# Antibody Fv variants against LSm6

The target is U6 snRNA-associated Sm-like protein LSm6.

Target sequence: MSLRKQTPSDFLKQIIGRPVVVKLNSGVDYRGVLACLDGYMNIALEQTEEYVNGQLKNKYGDAFIRGNNVLYISTQKRRL

Starting Fv, numbered sequentially along each chain: VH: QITLKESGPTLVKPTQTLTLTCTFSGFSLSTDEGVVSWIRQPPGKALEWLASIFGIDYKYYNPSLKSRLTVTKDTSKNQVVLTMTNMDPVDTATYYCARKGNLSDAYWGQGTLVTVSS VL: DIQMTQSPSSLSTSVGDRVTITCRASQDVNDYLAWYQQKPGKAPKLLIYDATSLQSGVASRFSGSGSGTDFTFTISSLQPEDVATYFCQQLLIFPFTFGQGTKLEIK

Predicted starting complex, target first:
Amino acid sequence: MSLRKQTPSDFLKQIIGRPVVVKLNSGVDYRGVLACLDGYMNIALEQTEEYVNGQLKNKYGDAFIRGNNVLYISTQKRRL
Amino acid sequence: QITLKESGPTLVKPTQTLTLTCTFSGFSLSTDEGVVSWIRQPPGKALEWLASIFGIDYKYYNPSLKSRLTVTKDTSKNQVVLTMTNMDPVDTATYYCARKGNLSDAYWGQGTLVTVSS
Amino acid sequence: DIQMTQSPSSLSTSVGDRVTITCRASQDVNDYLAWYQQKPGKAPKLLIYDATSLQSGVASRFSGSGSGTDFTFTISSLQPEDVATYFCQQLLIFPFTFGQGTKLEIK
Repeated sequence: MSLRKQTPSDFLKQIIGRPVVVKLNSGVDYRGVLACLDGYMNIALEQTEEYVNGQLKNKYGDAFIRGNNVLYISTQKRRL
Repeated sequence: QITLKESGPTLVKPTQTLTLTCTFSGFSLSTDEGVVSWIRQPPGKALEWLASIFGIDYKYYNPSLKSRLTVTKDTSKNQVVLTMTNMDPVDTATYYCARKGNLSDAYWGQGTLVTVSS
Repeated sequence: DIQMTQSPSSLSTSVGDRVTITCRASQDVNDYLAWYQQKPGKAPKLLIYDATSLQSGVASRFSGSGSGTDFTFTISSLQPEDVATYFCQQLLIFPFTFGQGTKLEIK
């Protein structure tokens, strides 16, 4: 077994299958289950909800988010 | 320079399985950062998205056709393969493969007409 | 599924005229919309991506505008080589749906 320094890309791969928030450069949030990402931050989400100014605007199924539009990805908070 | 070419049978009998291959030149699927899609167009009608594959093996299918479609990537041959079961005359269309990169790149194959007839 | 409705379905106009084609999405697709040109017997060609961005190598007479649900494609001065069918496509929500197309002719 070995210890490996974790890169930002390694963190994102570890959260595949987890609930996430994808913040777009436009200020729109997408919340869903992270299904896939690539090295350019292109993202597939499942059970996707769109939030604008903290308000749920739309519910979608599977969505594709281009990496160029992504400001950040974070896990959805569960508990402290 | 990226190019895509569809290949496969041009005539298929009803109930048969169609297998189409999209062969890529100008980049390697083993390092692919983009989305590869299959799209069809019945003569004189609108384009219809069928399936996409990206990442290592993440696949999306048009829900109306999902039970009949399989898309796979063969990186050793630099190919993406579409399989569509139980073909019917209404499936007669030109079938395209297309690749959308991570930026503004979009490349389409020339398309292949598949006729489904007895 | 997101429905994409183009208007008009066909259009005949003169060289030099301004052409406007609209596309309406049944749900908000942000700016994840592309416009394509398709000539008979050919694959679609991408003209506009992200609703407003001109694809490299595409003539500046082509433009796109809008966001959300209402999108417009414009040819500022129609040229003979612009005779084609034009399609919009949303690229946010699977399945990636196309408009039914607008056939453009010169009278």

Every structure and binding effect described here is a computational prediction, not a measurement.

## Round 1: light-chain isoleucine 93 to leucine

Light-chain Ile93, in CDR-L3, rests against target Tyr60 and Ala63. Swapping it for leucine is predicted to be tolerated, with no real gain, so the starting design remains the baseline. Leucine reaches the same two residues, which suggests that the branching of this small hydrophobic side chain matters little.

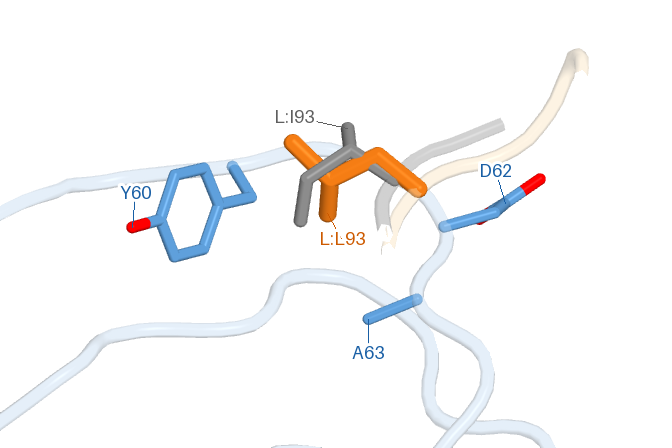
Light-chain isoleucine 93 (gray) to leucine (orange), with target Tyr60, Asp62 and Ala63 in blue. Here and below, any dashes link polar atoms that lie close in one sampled model; the text goes by what most predictions agree on, which may be fewer bonds.

## Round 2: heavy-chain tyrosine 58 to tryptophan, light-chain aspartate 50 to tyrosine

Heavy-chain Tyr58 lies on target Ala35 and Cys36, while light-chain Asp50 forms a salt bridge with target Arg66. With both swapped, the modelled interface deteriorates sharply, and the pair is dropped. No reliable placement of the antibody emerges. Added bulk or the loss of the charge pair could be responsible, but the two swaps cannot be separated.

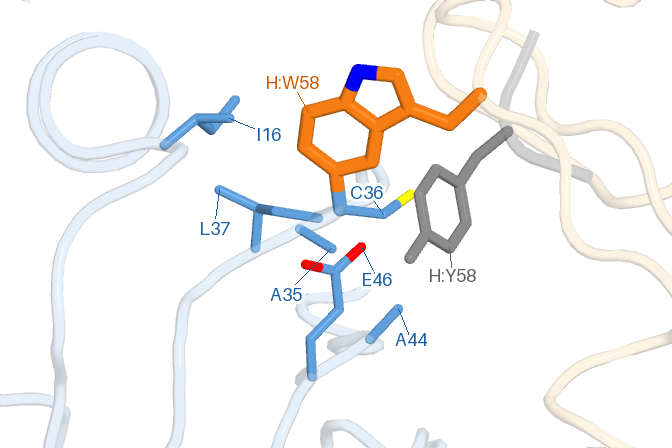
Heavy-chain tyrosine 58 to tryptophan, shown with target Ala35, Cys36, Ala44 and Glu46.

## Round 3: heavy-chain glutamate 33 to serine

In CDR-H1, heavy-chain Glu33 hydrogen-bonds to the backbone of target Gly39. Serine performs about equally in silico, and the baseline stands. It makes no lasting contact with the target, although neighboring heavy-chain Asp32 now meets target Tyr40. The glutamate's hydrogen bond appears dispensable.

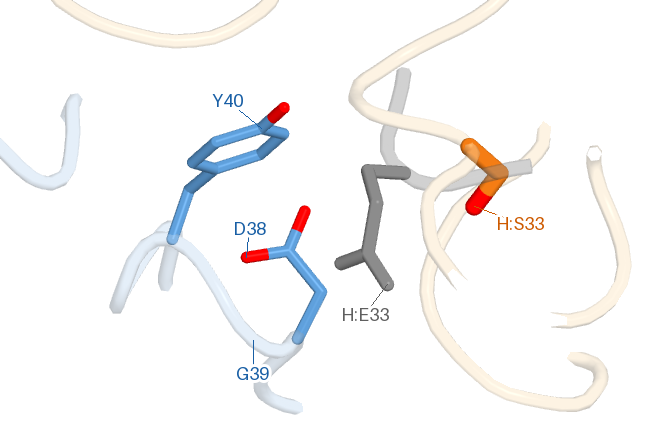
Heavy-chain glutamate 33 to serine, beside target Asp38, Gly39 and Tyr40.

## Round 4: light-chain asparagine 30 to tryptophan

Light-chain Asn30, in CDR-L1, makes a hydrogen bond to target Tyr30. Tryptophan here is strongly disfavored by the calculation and is not kept. The complex is too uncertain for contacts to be read. A large indole ring probably cannot fit where the small polar amide sits.

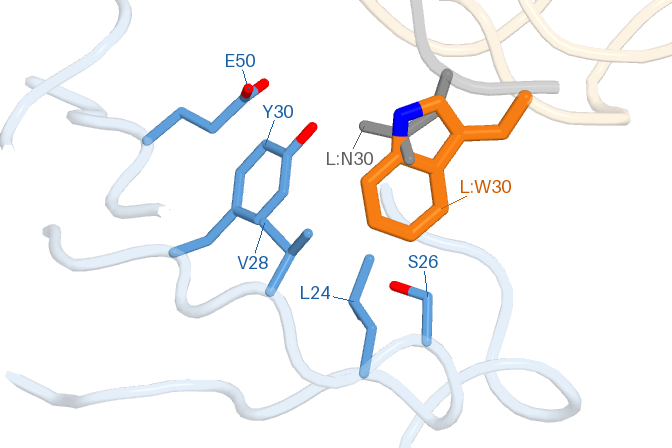
Light-chain asparagine 30 to tryptophan, with target Leu24, Val28, Tyr30 and Glu50.

## Round 5: heavy-chain asparagine 102 to threonine

Heavy-chain Asn102, in CDR-H3, leans on target Tyr40. The calculation is essentially indifferent to threonine, so asparagine stays. Threonine only grazes target Asn68, and light-chain Asp28 loses its backbone hydrogen bond to target Tyr60. The asparagine's packing seems to contribute little in this setting.

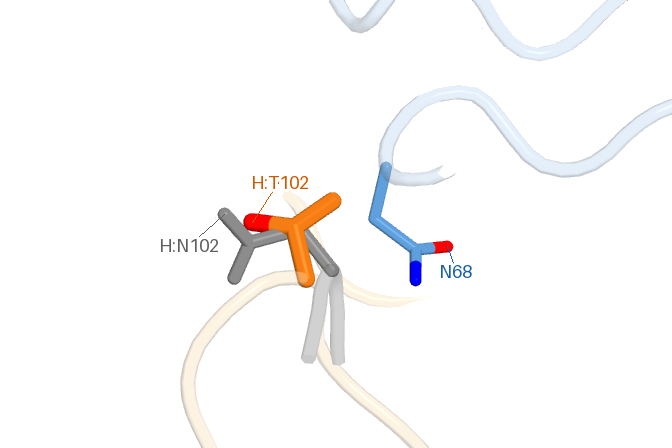
Heavy-chain asparagine 102 to threonine near target Asn68, with the old binder laid onto the new pose.

## Round 6: light-chain aspartate 50 to leucine and isoleucine 93 to tyrosine

Light-chain Asp50 pairs with target Arg66, and light-chain Ile93 touches target Tyr60 and Ala63. The double swap is predicted to be severely damaging and is discarded. It yields no trustworthy binding geometry. As in round 2, the acid facing Arg66 is removed, but each time a second swap clouds the cause.

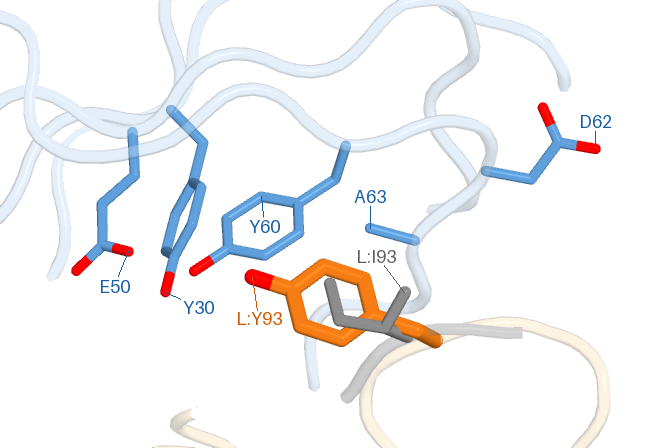
Light-chain isoleucine 93 to tyrosine, shown with target Tyr30, Tyr60, Asp62 and Ala63.

## Round 7: heavy-chain glutamate 33 to tyrosine

An aromatic ring replaces heavy-chain Glu33, the hydrogen-bond partner of the target Gly39 backbone. The modelled interface holds level, leaving the baseline as it is. Tyrosine settles against target Asp38 and Gly39, while light-chain Tyr32 loses its packing with target Asn69. Since serine also passes, heavy-chain position 33 looks permissive.

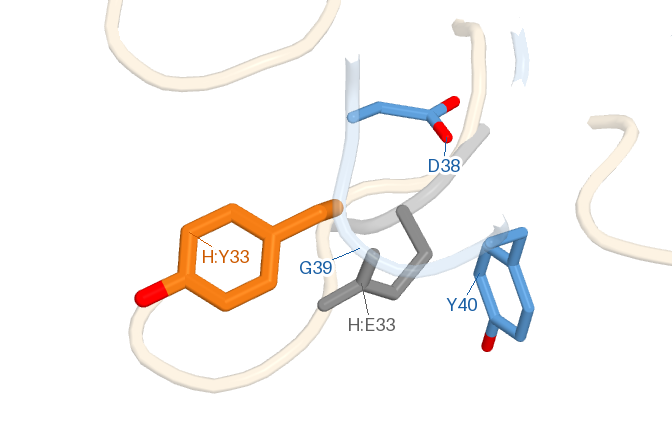
Heavy-chain glutamate 33 to tyrosine, next to target Asp38, Gly39 and Tyr40.

## Round 8: heavy-chain glutamate 33 to histidine, light-chain phenylalanine 94 to histidine

Heavy-chain Glu33 bonds to target Gly39. Light-chain Phe94, in CDR-L3, covers target Asp62, Ala63 and Phe64 and shares a backbone-to-backbone hydrogen bond with Asp62. The two-histidine variant underperforms badly in silico and is set aside. Its position on the target is unresolved. Given the tolerance at heavy-chain 33, a smaller, more polar ring at light-chain 94 is the likelier cause, though it is not tested alone.

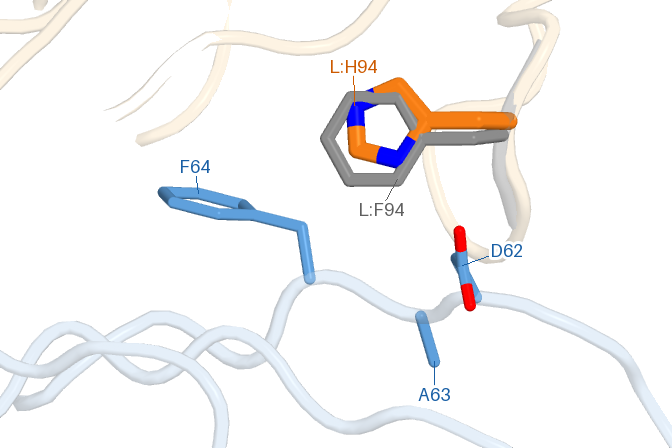
Light-chain phenylalanine 94 to histidine by target Asp62, Ala63 and Phe64, with the variant laid onto the earlier design's pose.

## Round 9: heavy-chain asparagine 102 to arginine and leucine 103 to glycine

Heavy-chain Asn102 and Leu103 contact target Tyr40 and Asn68, respectively. Swapping both is predicted to be advantageous, and the variant becomes the baseline.

Arginine stays against Tyr40, and the glycine backbone hydrogen-bonds to target Arg66. Heavy-chain Gly34 gains a backbone hydrogen bond to target Asp38, while light-chain Tyr32 loses its contacts with target Arg66 and Asn69. Glycine may let the loop bring its backbone closer to the target, but neither swap can be credited alone.

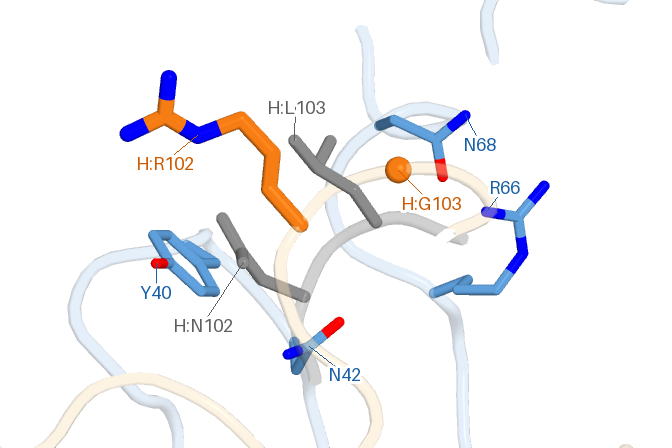
Heavy-chain asparagine 102 to arginine and leucine 103 to glycine, with target Tyr40, Asn42, Arg66 and Asn68.

## Round 10: heavy-chain glutamate 33 to leucine, light-chain phenylalanine 94 to tyrosine

In this baseline, heavy-chain Glu33 lies against target Gly39 and Tyr40, and light-chain Phe94 still spans target Asp62 to Phe64. The calculation heavily disfavors the pair, and neither is retained. There is no dependable model of the contacts. The parallel with round 8 suggests that even an added hydroxyl may be unwelcome at light-chain 94, although the leucine could contribute.

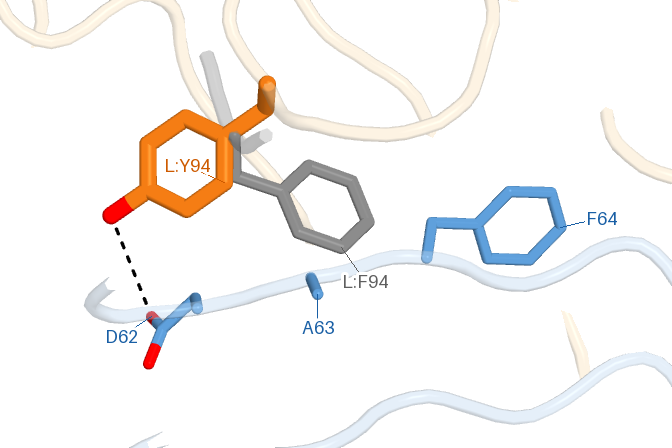
Light-chain phenylalanine 94 to tyrosine, alongside target Asp62, Ala63 and Phe64.

## Round 11: heavy-chain tyrosine 58 to lysine and arginine 102 to asparagine

Heavy-chain Tyr58, in CDR-H2, sits over target Ala35, Cys36 and Ala44. Heavy-chain Arg102, which reverts to its starting identity, touches target Tyr40. The variant outperforms the baseline in silico, and both swaps carry forward.

Lysine keeps the Cys36 contact and forms a salt bridge with target Glu46, which also gains a hydrogen bond from heavy-chain Tyr60. The restored asparagine only brushes target Arg66. Lysine plausibly suits this spot because its hydrocarbon stem can pack while its amine reaches the acid, though its effect is not isolated.

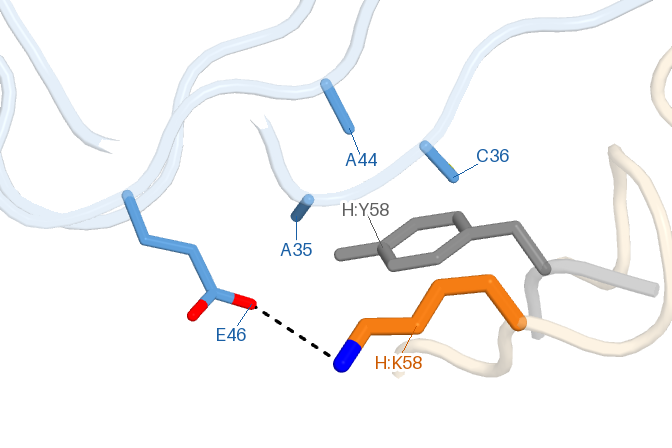
Heavy-chain tyrosine 58 to lysine, with target Ala35, Cys36, Ala44 and Glu46.

## Round 12: light-chain tyrosine 32 to phenylalanine and phenylalanine 94 to asparagine

Light-chain Tyr32, in CDR-L1, contacts target Ile65 and Arg66, and light-chain Phe94 lies across target Asp62, Ala63 and Phe64. The modelled interface deteriorates with these swaps, so the baseline is unchanged.

The new phenylalanine adds contacts with target Leu24 and Asn69. Asparagine keeps the backbone bond to Asp62 and adds another hydrogen bond to it, but leaves Ala63 and Phe64. Heavy-chain Lys100 also parts from target Phe64. Lost packing around that ring may outweigh the gains.

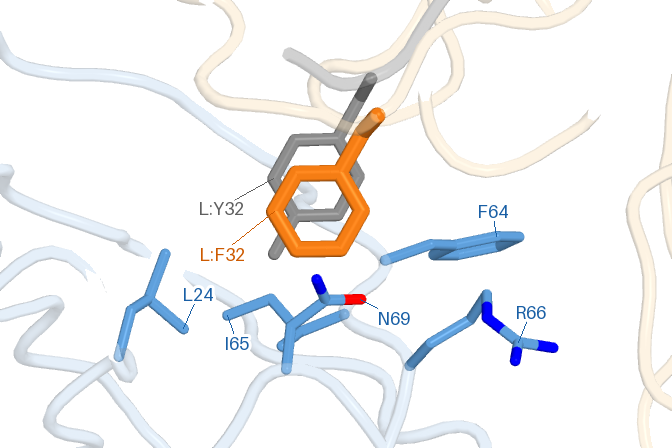
Light-chain tyrosine 32 to phenylalanine, among target Leu24, Ile65, Arg66 and Asn69.

## Round 13: heavy-chain lysine 100 to isoleucine

Heavy-chain Lys100, in CDR-H3, rests on target Phe64, and in the starting design it sits near the like charge of target Arg66. Isoleucine is favored by the calculation and joins the baseline.

It preserves the Phe64 contact, while heavy-chain Gly101 gains a backbone hydrogen bond to target Asn42 and heavy-chain Asn102 returns to target Tyr40. An uncharged, branched side chain probably suits an aromatic ring beside an arginine better, and may help seat the loop.

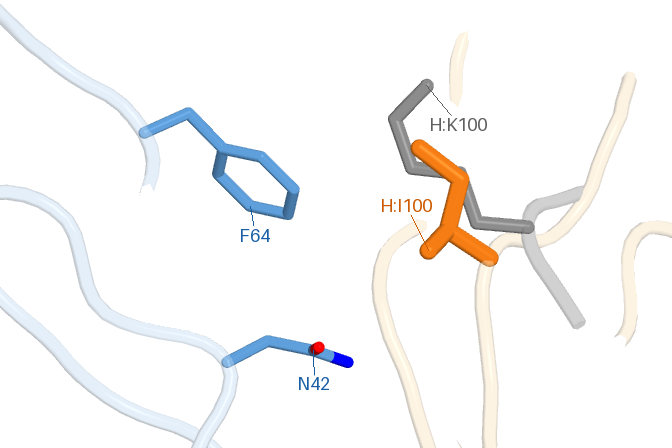
Heavy-chain lysine 100 to isoleucine, near target Asn42 and Phe64.

## Round 14: light-chain isoleucine 93 to tyrosine

Light-chain Ile93 now touches only target Tyr60. Tyrosine, tried here without a partner swap, is predicted to be damaging and is not adopted. It reaches both Tyr60 and Ala63 on the target, but light-chain Asp28 loses its hold on target Asn58, and light-chain Leu92 separates from target Tyr60. The larger ring seems to disturb its neighbors, which fits the earlier tolerance of the more compact leucine.

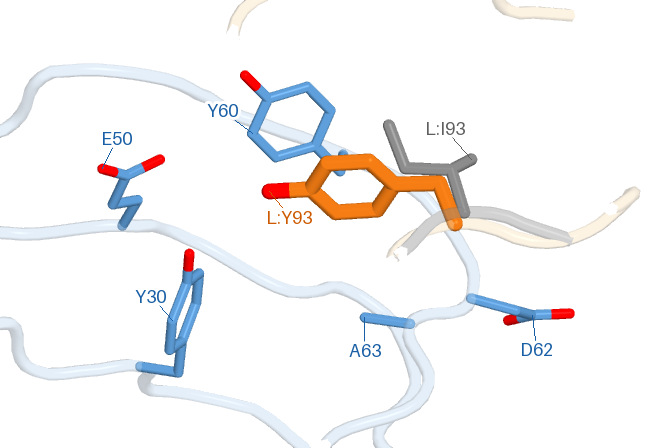
Light-chain isoleucine 93 to tyrosine, with target Tyr30, Glu50, Tyr60 and Ala63.

## Round 15: light-chain tyrosine 32 to phenylalanine

In the current baseline, light-chain Tyr32 contacts only target Asn69. When its hydroxyl is removed, the modelled interface improves, and the swap is kept.

Phenylalanine nestles among target Leu24, Tyr30 and Asn69, and light-chain Leu92 gains contact with target Tyr30. A plain hydrocarbon ring likely fits this largely hydrophobic patch better. The result also points to light-chain Asn94 as the liability in round 12, although the baselines differ.

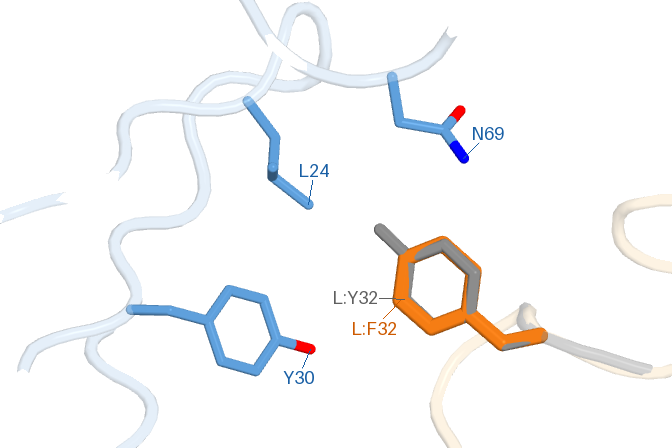
Light-chain tyrosine 32 to phenylalanine, beside target Leu24, Tyr30 and Asn69.

## Round 16: light-chain phenylalanine 94 to arginine

Light-chain Phe94 bonds to the backbone of target Asp62 and covers that residue, Ala63 and Phe64. Arginine underperforms by a wide margin in silico, so phenylalanine stays.

Arginine retains the backbone bond, forms a salt bridge with Asp62 and hydrogen-bonds to the Ala63 backbone, but no longer packs against Ala63 or Phe64. Heavy-chain Lys58 and Tyr60 also lose their bonds to target Glu46. The new polar contacts apparently cannot repay these losses.

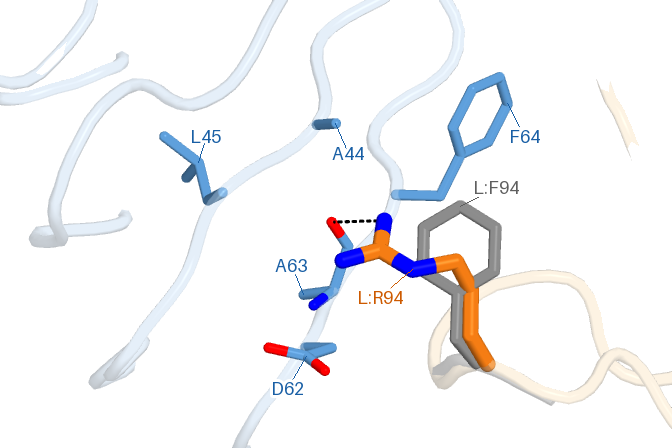
Light-chain phenylalanine 94 to arginine, with target Ala44, Asp62, Ala63 and Phe64.

## The swaps carried forward

The best design is the round 15 variant, which far outperforms the start in silico. It carries heavy-chain tyrosine 58 to lysine, lysine 100 to isoleucine and leucine 103 to glycine, plus light-chain tyrosine 32 to phenylalanine.

Final sequence: VH: QITLKESGPTLVKPTQTLTLTCTFSGFSLSTDEGVVSWIRQPPGKALEWLASIFGIDKKYYNPSLKSRLTVTKDTSKNQVVLTMTNMDPVDTATYYCARIGNGSDAYWGQGTLVTVSS VL: DIQMTQSPSSLSTSVGDRVTITCRASQDVNDFLAWYQQKPGKAPKLLIYDATSLQSGVASRFSGSGSGTDFTFTISSLQPEDVATYFCQQLLIFPFTFGQGTKLEIK

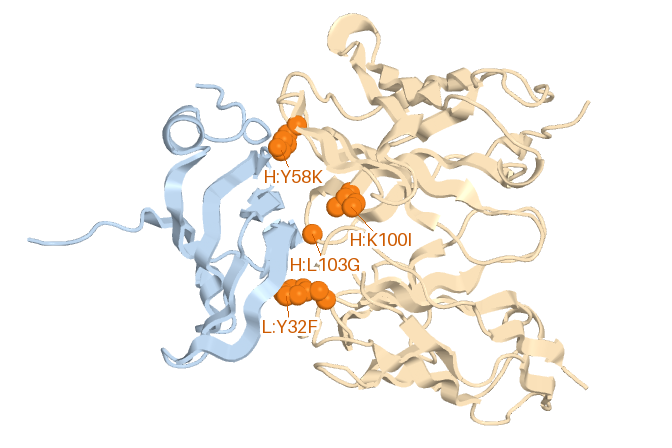
The whole final complex, with the target in pale blue, the binder in pale orange and side chains that differ from the start as orange spheres.

## What the predictions favor against LSm6

The predictions favor hydrophobic cover around target Phe64, supplied by light-chain Phe94 and Phe96 and heavy-chain Phe54 and Ile100. Backbone hydrogen bonds from light-chain Leu92 and Phe94 to target Phe64 and Asp62 hold CDR-L3 along the same strand. Nearby, phenylalanine is preferred over tyrosine at light-chain 32, facing target Leu24 and Tyr30.

Around this core, the favored design has heavy-chain Lys58 opposite target Glu46, and heavy-chain Gly101 and Gly103 offering backbone bonds to target Asn42 and Arg66. The support for Lys58 and Gly103 comes only from paired swaps. Light-chain Asp50, which ends up bonded to target Asn68 and Asn69, seems worth keeping, also on paired evidence. Heavy-chain 33 and 102 appear to leave room for variation.

The calculations argue against large aromatics at light-chain 30 and 93, where a small polar residue and a compact aliphatic one, respectively, fare better. Above all, they argue against replacing light-chain Phe94: every variant that does so is disfavored, even when it gains hydrogen bonds or a salt bridge.